Designing a minibinder against a bacterial EVE domain-containing protein

The chemical problem at this site was to fit a helical binder against a surface made largely of loops, where greasy side chains lay among charged groups and backbone polar atoms. Covering the former can pay, but burying the latter without partners has a cost. The target was an EVE domain-containing protein from Bacteria candidate phyla, possibly just one domain of it. Every structure and binding effect here was computed, not measured.

Target sequence: MPQTFLAKTEPSSFSISDFVRDQITPWDGVHNYQAINVIKTWSIGDIVLIYHSVKEAQIVGIAQVVTQPIPNLGDLRPSVVADLRLLRVLEPSEYVTIKQVKASGLFDDWYLVKQSRLSVMPVPDNFLTWLGNFWLPESLSCLPKITSASGLTNSPKTN

Starting binder, 94 residues: MSNENLSPEEAQEGMVEFLKEASVSLGADYFTDEQDRELSELIDELENAKTNDERIAALRKLVDFLEKHPGDPELGKFILQNLRLNIDYLERQQ

Structure prediction before any mutation:
């Protein structure tokens, strides 16, 4: 089953516009031990939400893991790397900011709220459901379906 | 993005930072208290190195330690790969 993660990037270093230009990019330069351990858990097909950090502090795009994470032997600092493919650029009406996430009061235990310095993290299922309040159906279709214990799929709400 | 033009000082700082964070997981369930202390002292030796010769010597001691005491197999392998990469880099600076 594909999992969903969130990865932060400073737009001045690598923006969603740069990602549109490149279409596939190595996700490198991650040196924090906790973040490295998260990337090591990526599988091909996993979804990665792209978050613009610093001033914008918001989710701006959707990407997919397309290579297995491996040690980055081009980096003298210990790190791992995998390639991400851009799936979708969100419309401005779909942007979800850290302020909105915090104001909801629903995600206080999630690393995006608890550890502002962590740059790669898993996304909890209740957040994926919550995105249905903001995202267009085309964007929601990029997310993996949430399967209940009875084997039924739960789709995010549309409209 | 990766920084292929890191100075020896920057590479040293990055390696020390990683080792300090990873050493707990590396040694948990694997190292005796004495081995944990020895690893900590070797990391401090790398941190205090000021010349490339000192950096290489400290890195080689860390390689020797992990070859004798691998710790967590997957993490130990990852660390060894990175230590050897740094030794190769520094030797090319000479």
């Amino acid at each position: 089953m594909p999992q969903t993660f969130l990865a932060k990037t400073e737009p001045s270093s690598f923006s969603i516009s740069d990602f549109v230009r490149d279409q596939i990019t190595p996700w490198d330069g991650v040196h924090n031990y906790q973040a490295i351990n998260v990337i090591k858990t990526w599988s091909i097909g996993d979804i990665v939400l792209i978050y613009h950090s610093v001033k914008e502090a918001q989710i701006v795009g959707i990407a997919q893991v397309v290579t297995q994470p491996i040690p980055n032997l081009g980096d003298l600092r210990p790190s791992v790397v995998a390639d991400l493919r851009l799936l979708r650029v969100l419309e401005p009406s779909e942007y979800v900011t850290i302020k909105q996430v915090k104001a909801s009061g629903l995600f206080d235990d999630w690393y995006l709220v608890k550890q502002s310095r962590l740059s790669v993290m898993p996304v909890p299922d209740n957040f994926l459901t919550w995105l249905g309040n903001f995202w267009l159906p085309e964007s929601l279709s990029c997310l993996p379906k949430i399967t209940s214990a009875s084997g039924l799929t739960n789709s995010p709400k549309t409209n | 993005m990766s920084n292929e033009n890191l100075s020896p000082e920057e590479a040293q700082e990055g390696m020390v930072e990683f080792l300090k964070e990873a050493s707990v997981s590396l040694g948990a369930d694997y190292f005796t208290d004495e081995q944990d202390r020895e690893l900590s002292e070797l990391i401090d030796e790398l941190e205090n190195a000021k010349t490339n010769d000192e950096r290489i010597a400290a890195l080689r001691k860390l390689v020797d330690f992990l070859e004798k005491h691998p710790g967590d197999p997957e993490l130990g392998k990852f660390i060894l790969q990175n230590l050897r990469l740094n030794i190769d880099y520094l030797e090319r600076q000479q």

Binder helices 1 and 4 faced the target's helical Y33 and I36 and its loop from P71 to V80. All edits were to the binder, and each trial was compared with the current lead, initially this starting design.

Trial 1. S2Q, G14T and L85Y gave a large predicted loss. S2, in the N-terminal loop, had hydrogen-bonded through backbone to target D28, G14 in helix 1 had grazed target R77 and P78, and L85 in helix 4 had rested on target L73 and L76. All three grew, so crowding was plausible, but no reliable pose emerged to show where.

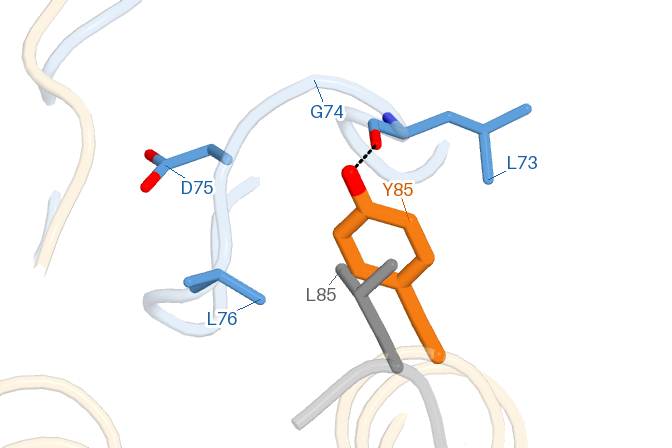
L85Y near target L73, G74, D75 and L76, with the old side chain gray, the new one orange and target residues blue. Here and below, any dashes link polar atoms that lie close in one sampled model; the text follows the consensus of the predictions, so the two can differ.

Trial 2. With L6I and N86K, the predicted effect was strongly negative. Loop residue L6 had lain against target L76 and R77, while N86 in helix 4 had hydrogen-bonded to that leucine's backbone. A long, charged lysine may have suited the spot poorly, but the complex was too uncertain to blame either edit.

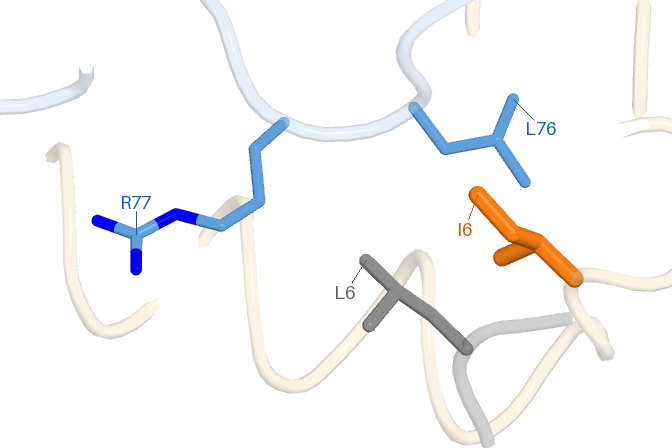
L6I beside target L76 and R77.

Trial 3. L85V came out ahead in the prediction and became the current lead. Valine kept the contact with target L73 but gave up L76. Binder Q81 also reached target L73, while binder E21 lost its hydrogen bond to the backbone of target Y33. The shorter side chain perhaps let helix 4 settle more comfortably against the loop.

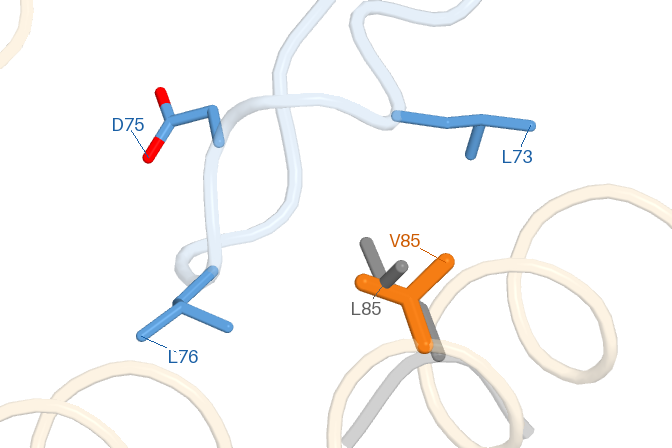
L85V with target L73, D75 and L76.

Trial 4. L59N was predicted to destabilize the complex. Neither residue at this helix 3 position touched the target steadily, so contacts offered no explanation. A polar side chain with low helix propensity may have weakened the binder's own fold.

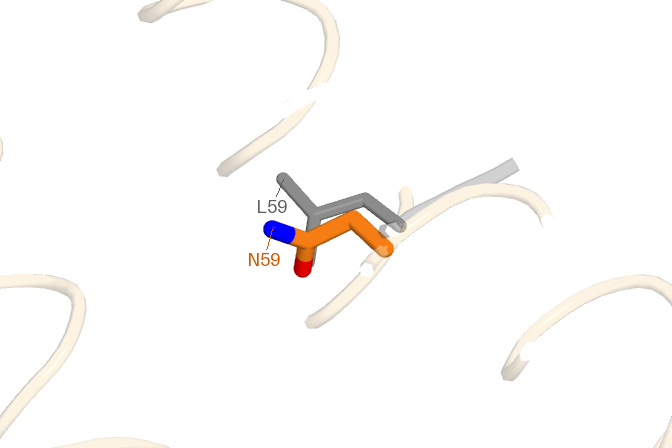
L59N, with no target residue near enough to draw.

Trial 5. A11V and N82F produced a predicted gain, and both were carried forward. Position 11 in helix 1 stayed against target L76. In helix 4, N82 had touched only target P78, whereas phenylalanine spread over P71, N72, L73, R77 and P78. Binder F78 picked up target K40, and binder V85 let go of target L73. The ring's broad coverage was an attractive explanation, though the edits were not separated.

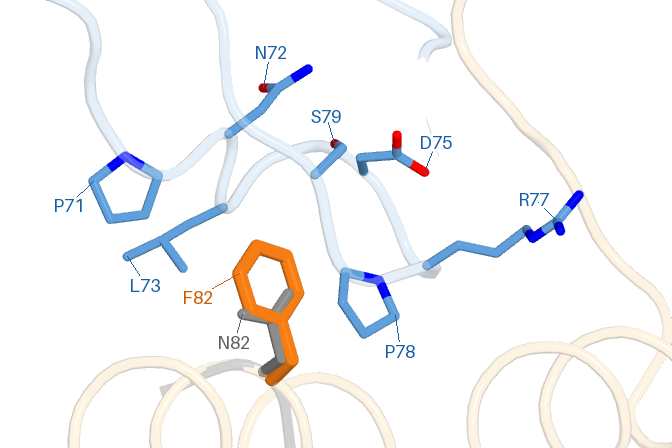
N82F against target P71, N72, L73, R77 and P78.

Trial 6. E4R with F82T fell far behind in the prediction. Loop residue E4 had brushed target L76, and arginine found no steady partner. T82 retained only target P78. Binder F78 lost target K40, although binder S25 gained packing on target Y33. Uncovering the loop probably hurt, but E4R could have contributed.

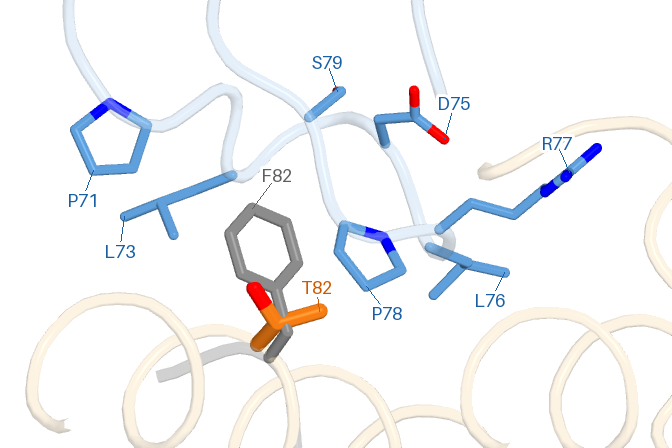
F82T near target P71, L73, R77 and P78.

Trial 7. E21S, A28K and D36N were predicted to stabilize the complex, and this variant became the current lead. Position 21 in helix 1 lay against target Y33 before and after. Binder positions 28, in a loop, and 36, in helix 2, had no steady target contact either way. Each edit made the binder less negative, but the contacts did not explain the gain.

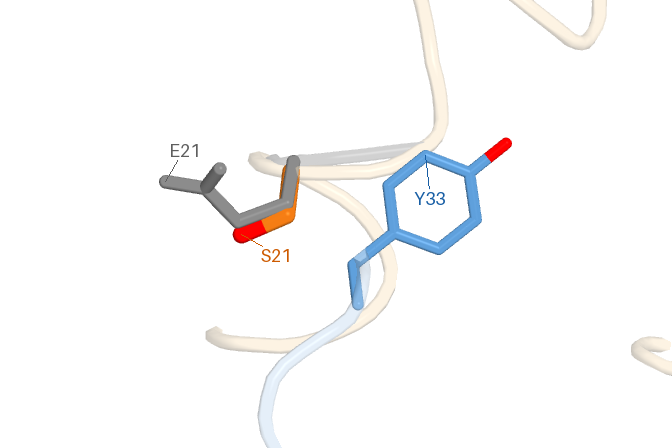
E21S next to target Y33.

Trial 8. N3S, M15W and N86L left the prediction about level and were not kept. Loop position 3 lost its faint touch on target G74. In helix 1, M15 had rested on target P78; tryptophan added R77 and a hydrogen bond to the L76 backbone, while binder L86 traded its own bond there for packing. Binder M1 and F82 reached target D28 and S79, respectively. Binder E4 left the like-charged target D75, and binder L6 lost target L76 and R77. These shifts may have cancelled out.

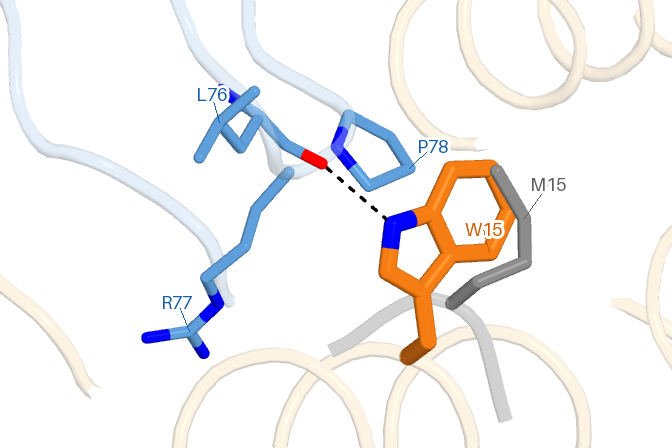
M15W with target L76, R77 and P78.

Trial 9. N3A had an essentially neutral predicted effect. The glancing contact with target G74 disappeared, suggesting that it had been worth little.

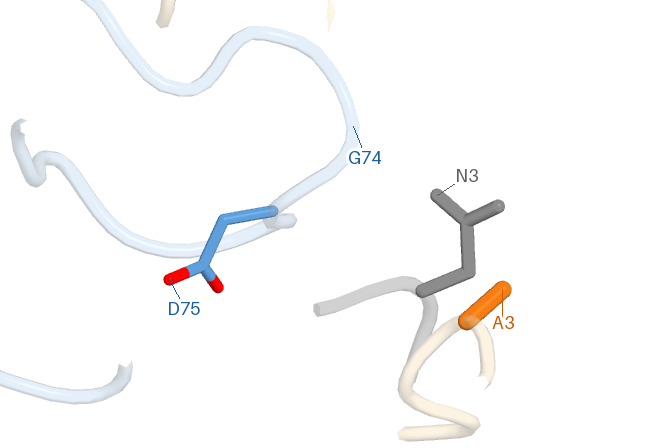
N3A near target G74 and D75.

Trial 10. F78Y alone caused a large predicted loss. This helix 4 phenylalanine had nestled among target K40, P71, P78, S79 and V80, and the variant could not be placed with confidence. Tyrosine adds just a hydroxyl, so the pocket probably lacked either room or a polar partner for it.

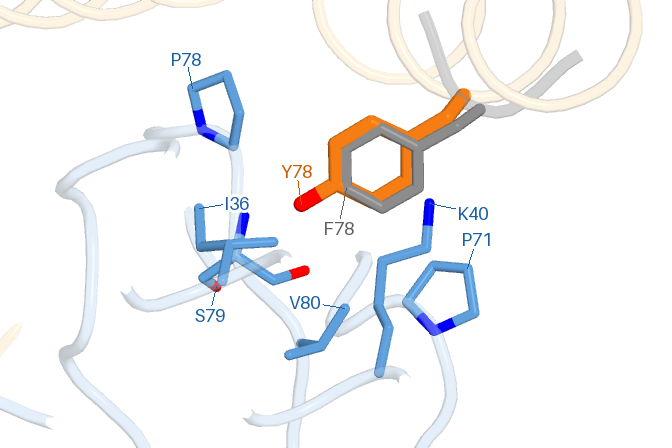
F78Y among target I36, K40, P71, P78, S79 and V80.

Trial 11. S2K, A22N and F82L came out far behind in the prediction. S2 had by then only skimmed target G74, A22 in helix 1 had sat against target Y33, and F82 had covered the target loop. Both a larger polar group at 22 and a missing ring at 82 were plausible liabilities, unresolved without a trustworthy pose.

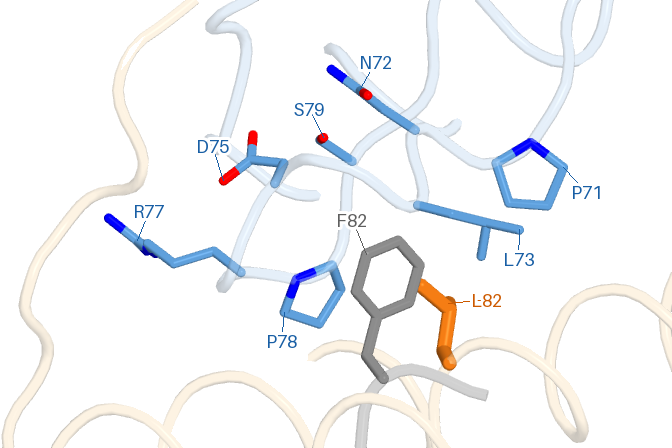
F82L near target P71, N72, L73, R77 and P78.

Trial 12. S2Y made no appreciable difference to the prediction. Tyrosine lay against target L76, where serine had merely brushed G74. Packing from a presumably mobile terminus seemed to earn little.

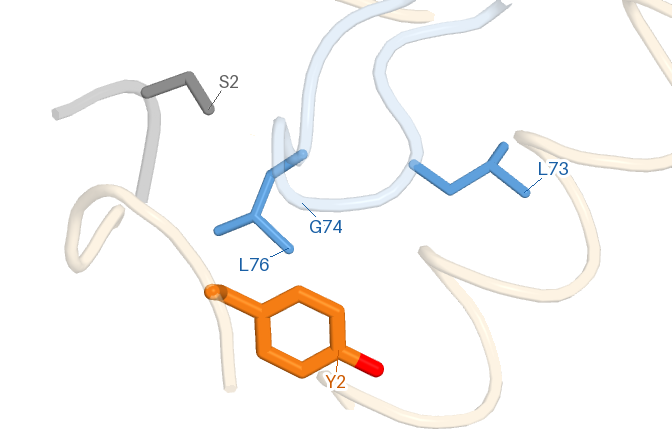
S2Y with target L73, G74 and L76, the old binder superimposed on the new pose.

Trial 13. For F82W, the predicted effect was negative. Tryptophan kept the phenylalanine's partners, added target S79 and hydrogen-bonded to the backbone of target D75 and R77. The richer contacts did not explain the loss, though accommodating the larger ring may have cost more than they returned.

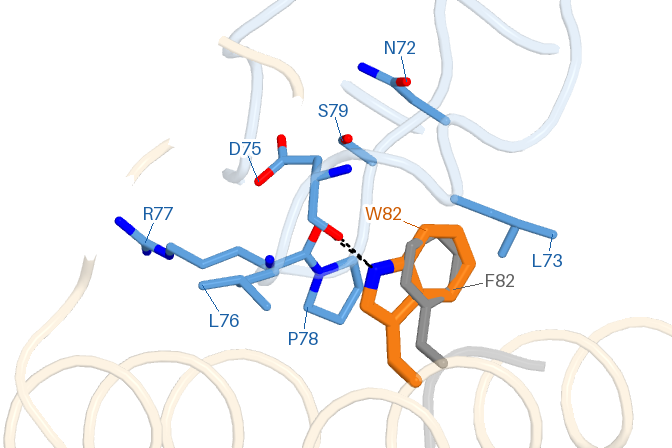
F82W near target N72, L73, D75, R77, P78 and S79.

Trial 14. F18M, E74Q and N86D were predicted to destabilize the complex severely, leaving no dependable pose. F18 in helix 1 had bridged target Y33, I36 and P78, while binder E74 in helix 4 had no steady partner. Aspartate at 86 cannot donate a side-chain hydrogen bond to the target L76 backbone. Since leucine had been tolerated there in trial 8, the added charge seemed the likelier problem at that position.

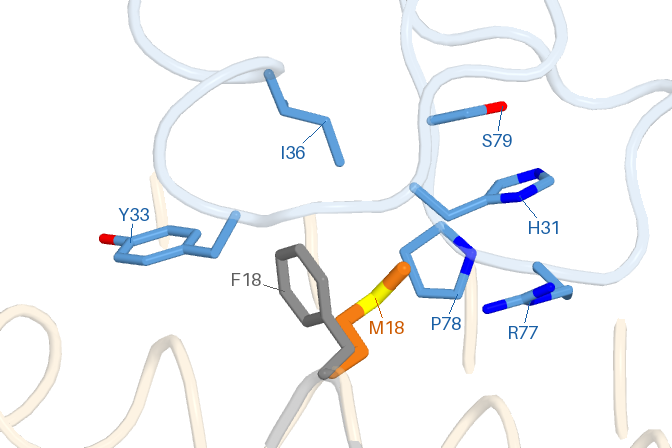
F18M near target Y33, I36 and P78, the variant superimposed on the earlier design's pose.

Trial 15. F18M by itself gave a predicted loss, milder than in trial 14. Methionine held target Y33 and P78 but not I36. Binder S25 lost its hydrogen bond to target Y33, and binder E4 moved away from target D75. A rigid ring apparently filled this space better, and the other edits in trial 14 had probably added to the damage.

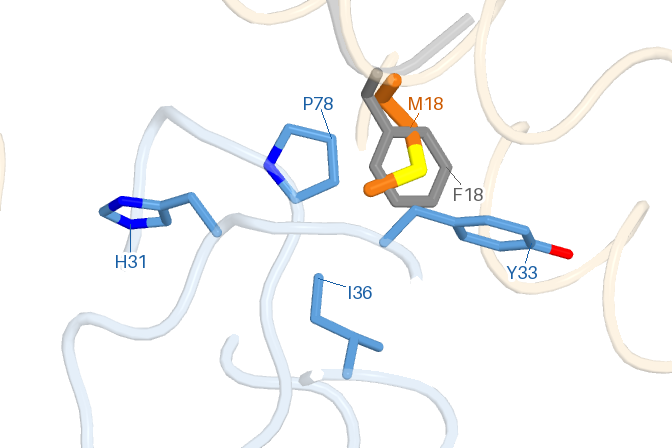
F18M with target H31, Y33, I36 and P78.

Trial 16. N3L, F78V and F82W brought a steep predicted loss, with no credible binding pose. N3 had been marginal, and F82W alone had been less damaging. That cast suspicion on V78, probably too short to fill the pocket around target P71 and V80, although it was not tested separately.

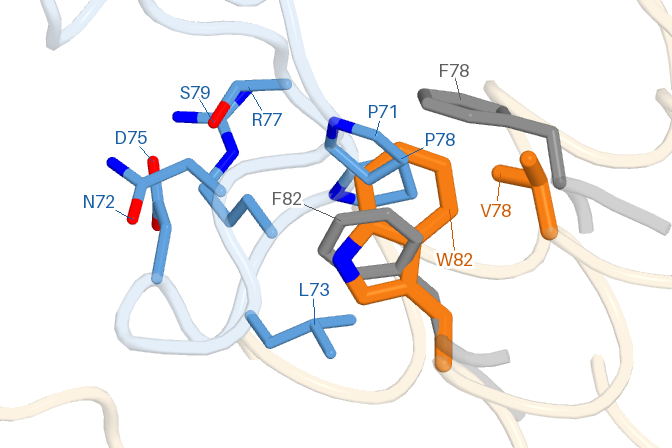
F82W and F78V near target P71, L73, R77, P78 and S79.

Trial 17. N3D, F18Q and F78W finished well behind in the prediction, and the binder's placement was uncertain. Aspartate added charge near target G74, glutamine put a polar group on the patch at target Y33 and I36, and tryptophan enlarged the ring beside target V80. Any of these could have contributed.

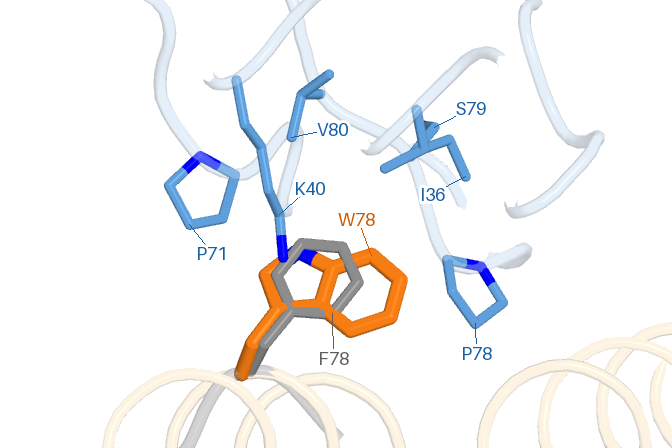
F78W near target K40, P71, P78 and V80, the variant superimposed on the earlier design's pose.

Trial 18. M15N left the prediction roughly unchanged. Packing on target P78 gave way to a hydrogen bond with the target L76 backbone, and binder M1 reached target F14. Binder E4 left target D75, binder L6 lost target L76, and binder E17 lost its salt bridge to target R77. As in trial 8, position 15 appeared able to exchange one interaction for another.

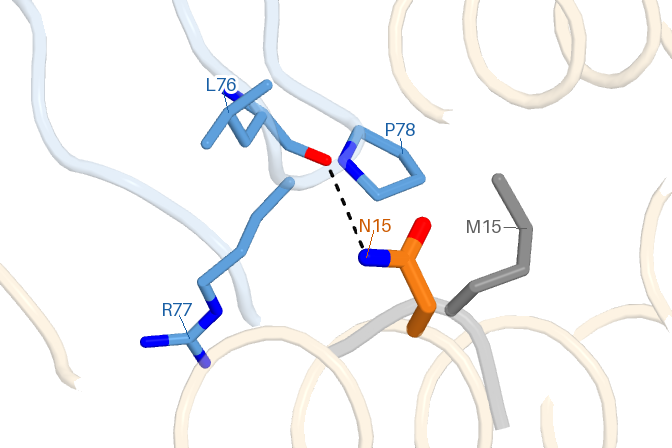
M15N with target L76, R77 and P78.

The best design was the lead from trial 7, carrying A11V, E21S, A28K, D36N, N82F and L85V. It showed a large predicted gain over the start and a confidently modelled interface.

Final sequence: MSNENLSPEEVQEGMVEFLKSASVSLGKDYFTDEQNRELSELIDELENAKTNDERIAALRKLVDFLEKHPGDPELGKFILQFLRVNIDYLERQQ

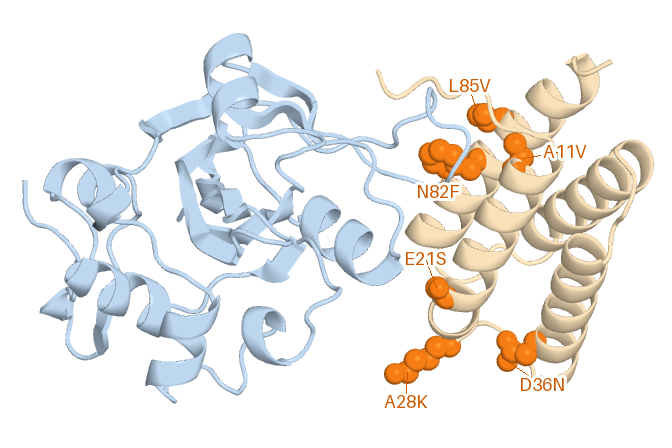
The final complex, with the target pale blue, the binder pale orange and side chains differing from the start as orange spheres.

The predictions favored binder phenylalanines at 18, 78 and 82, gathered around target P78. F18 also covered target Y33 and I36, F78 fitted among target K40, P71 and V80, and F82 lay along the target loop. Valine was preferred to leucine at 85. Around this core, binder S21, A22, S25 and L75 met target Y33, binder L6, N86 and Y89 held target L76, and binder E17 paired with target R77, though their individual worth was not established.

Binder positions 2, 3 and 15 tolerated some substitutions without a predicted gain. The predictions argued against methionine at 18, tyrosine at 78, tryptophan at 82 and asparagine at 59, and, less certainly, against shrinking the rings at 78 and 82 or placing a charge at 86. Overall, they favored nonpolar rings of the appropriate size over extra bulk or extra hydrogen bonds.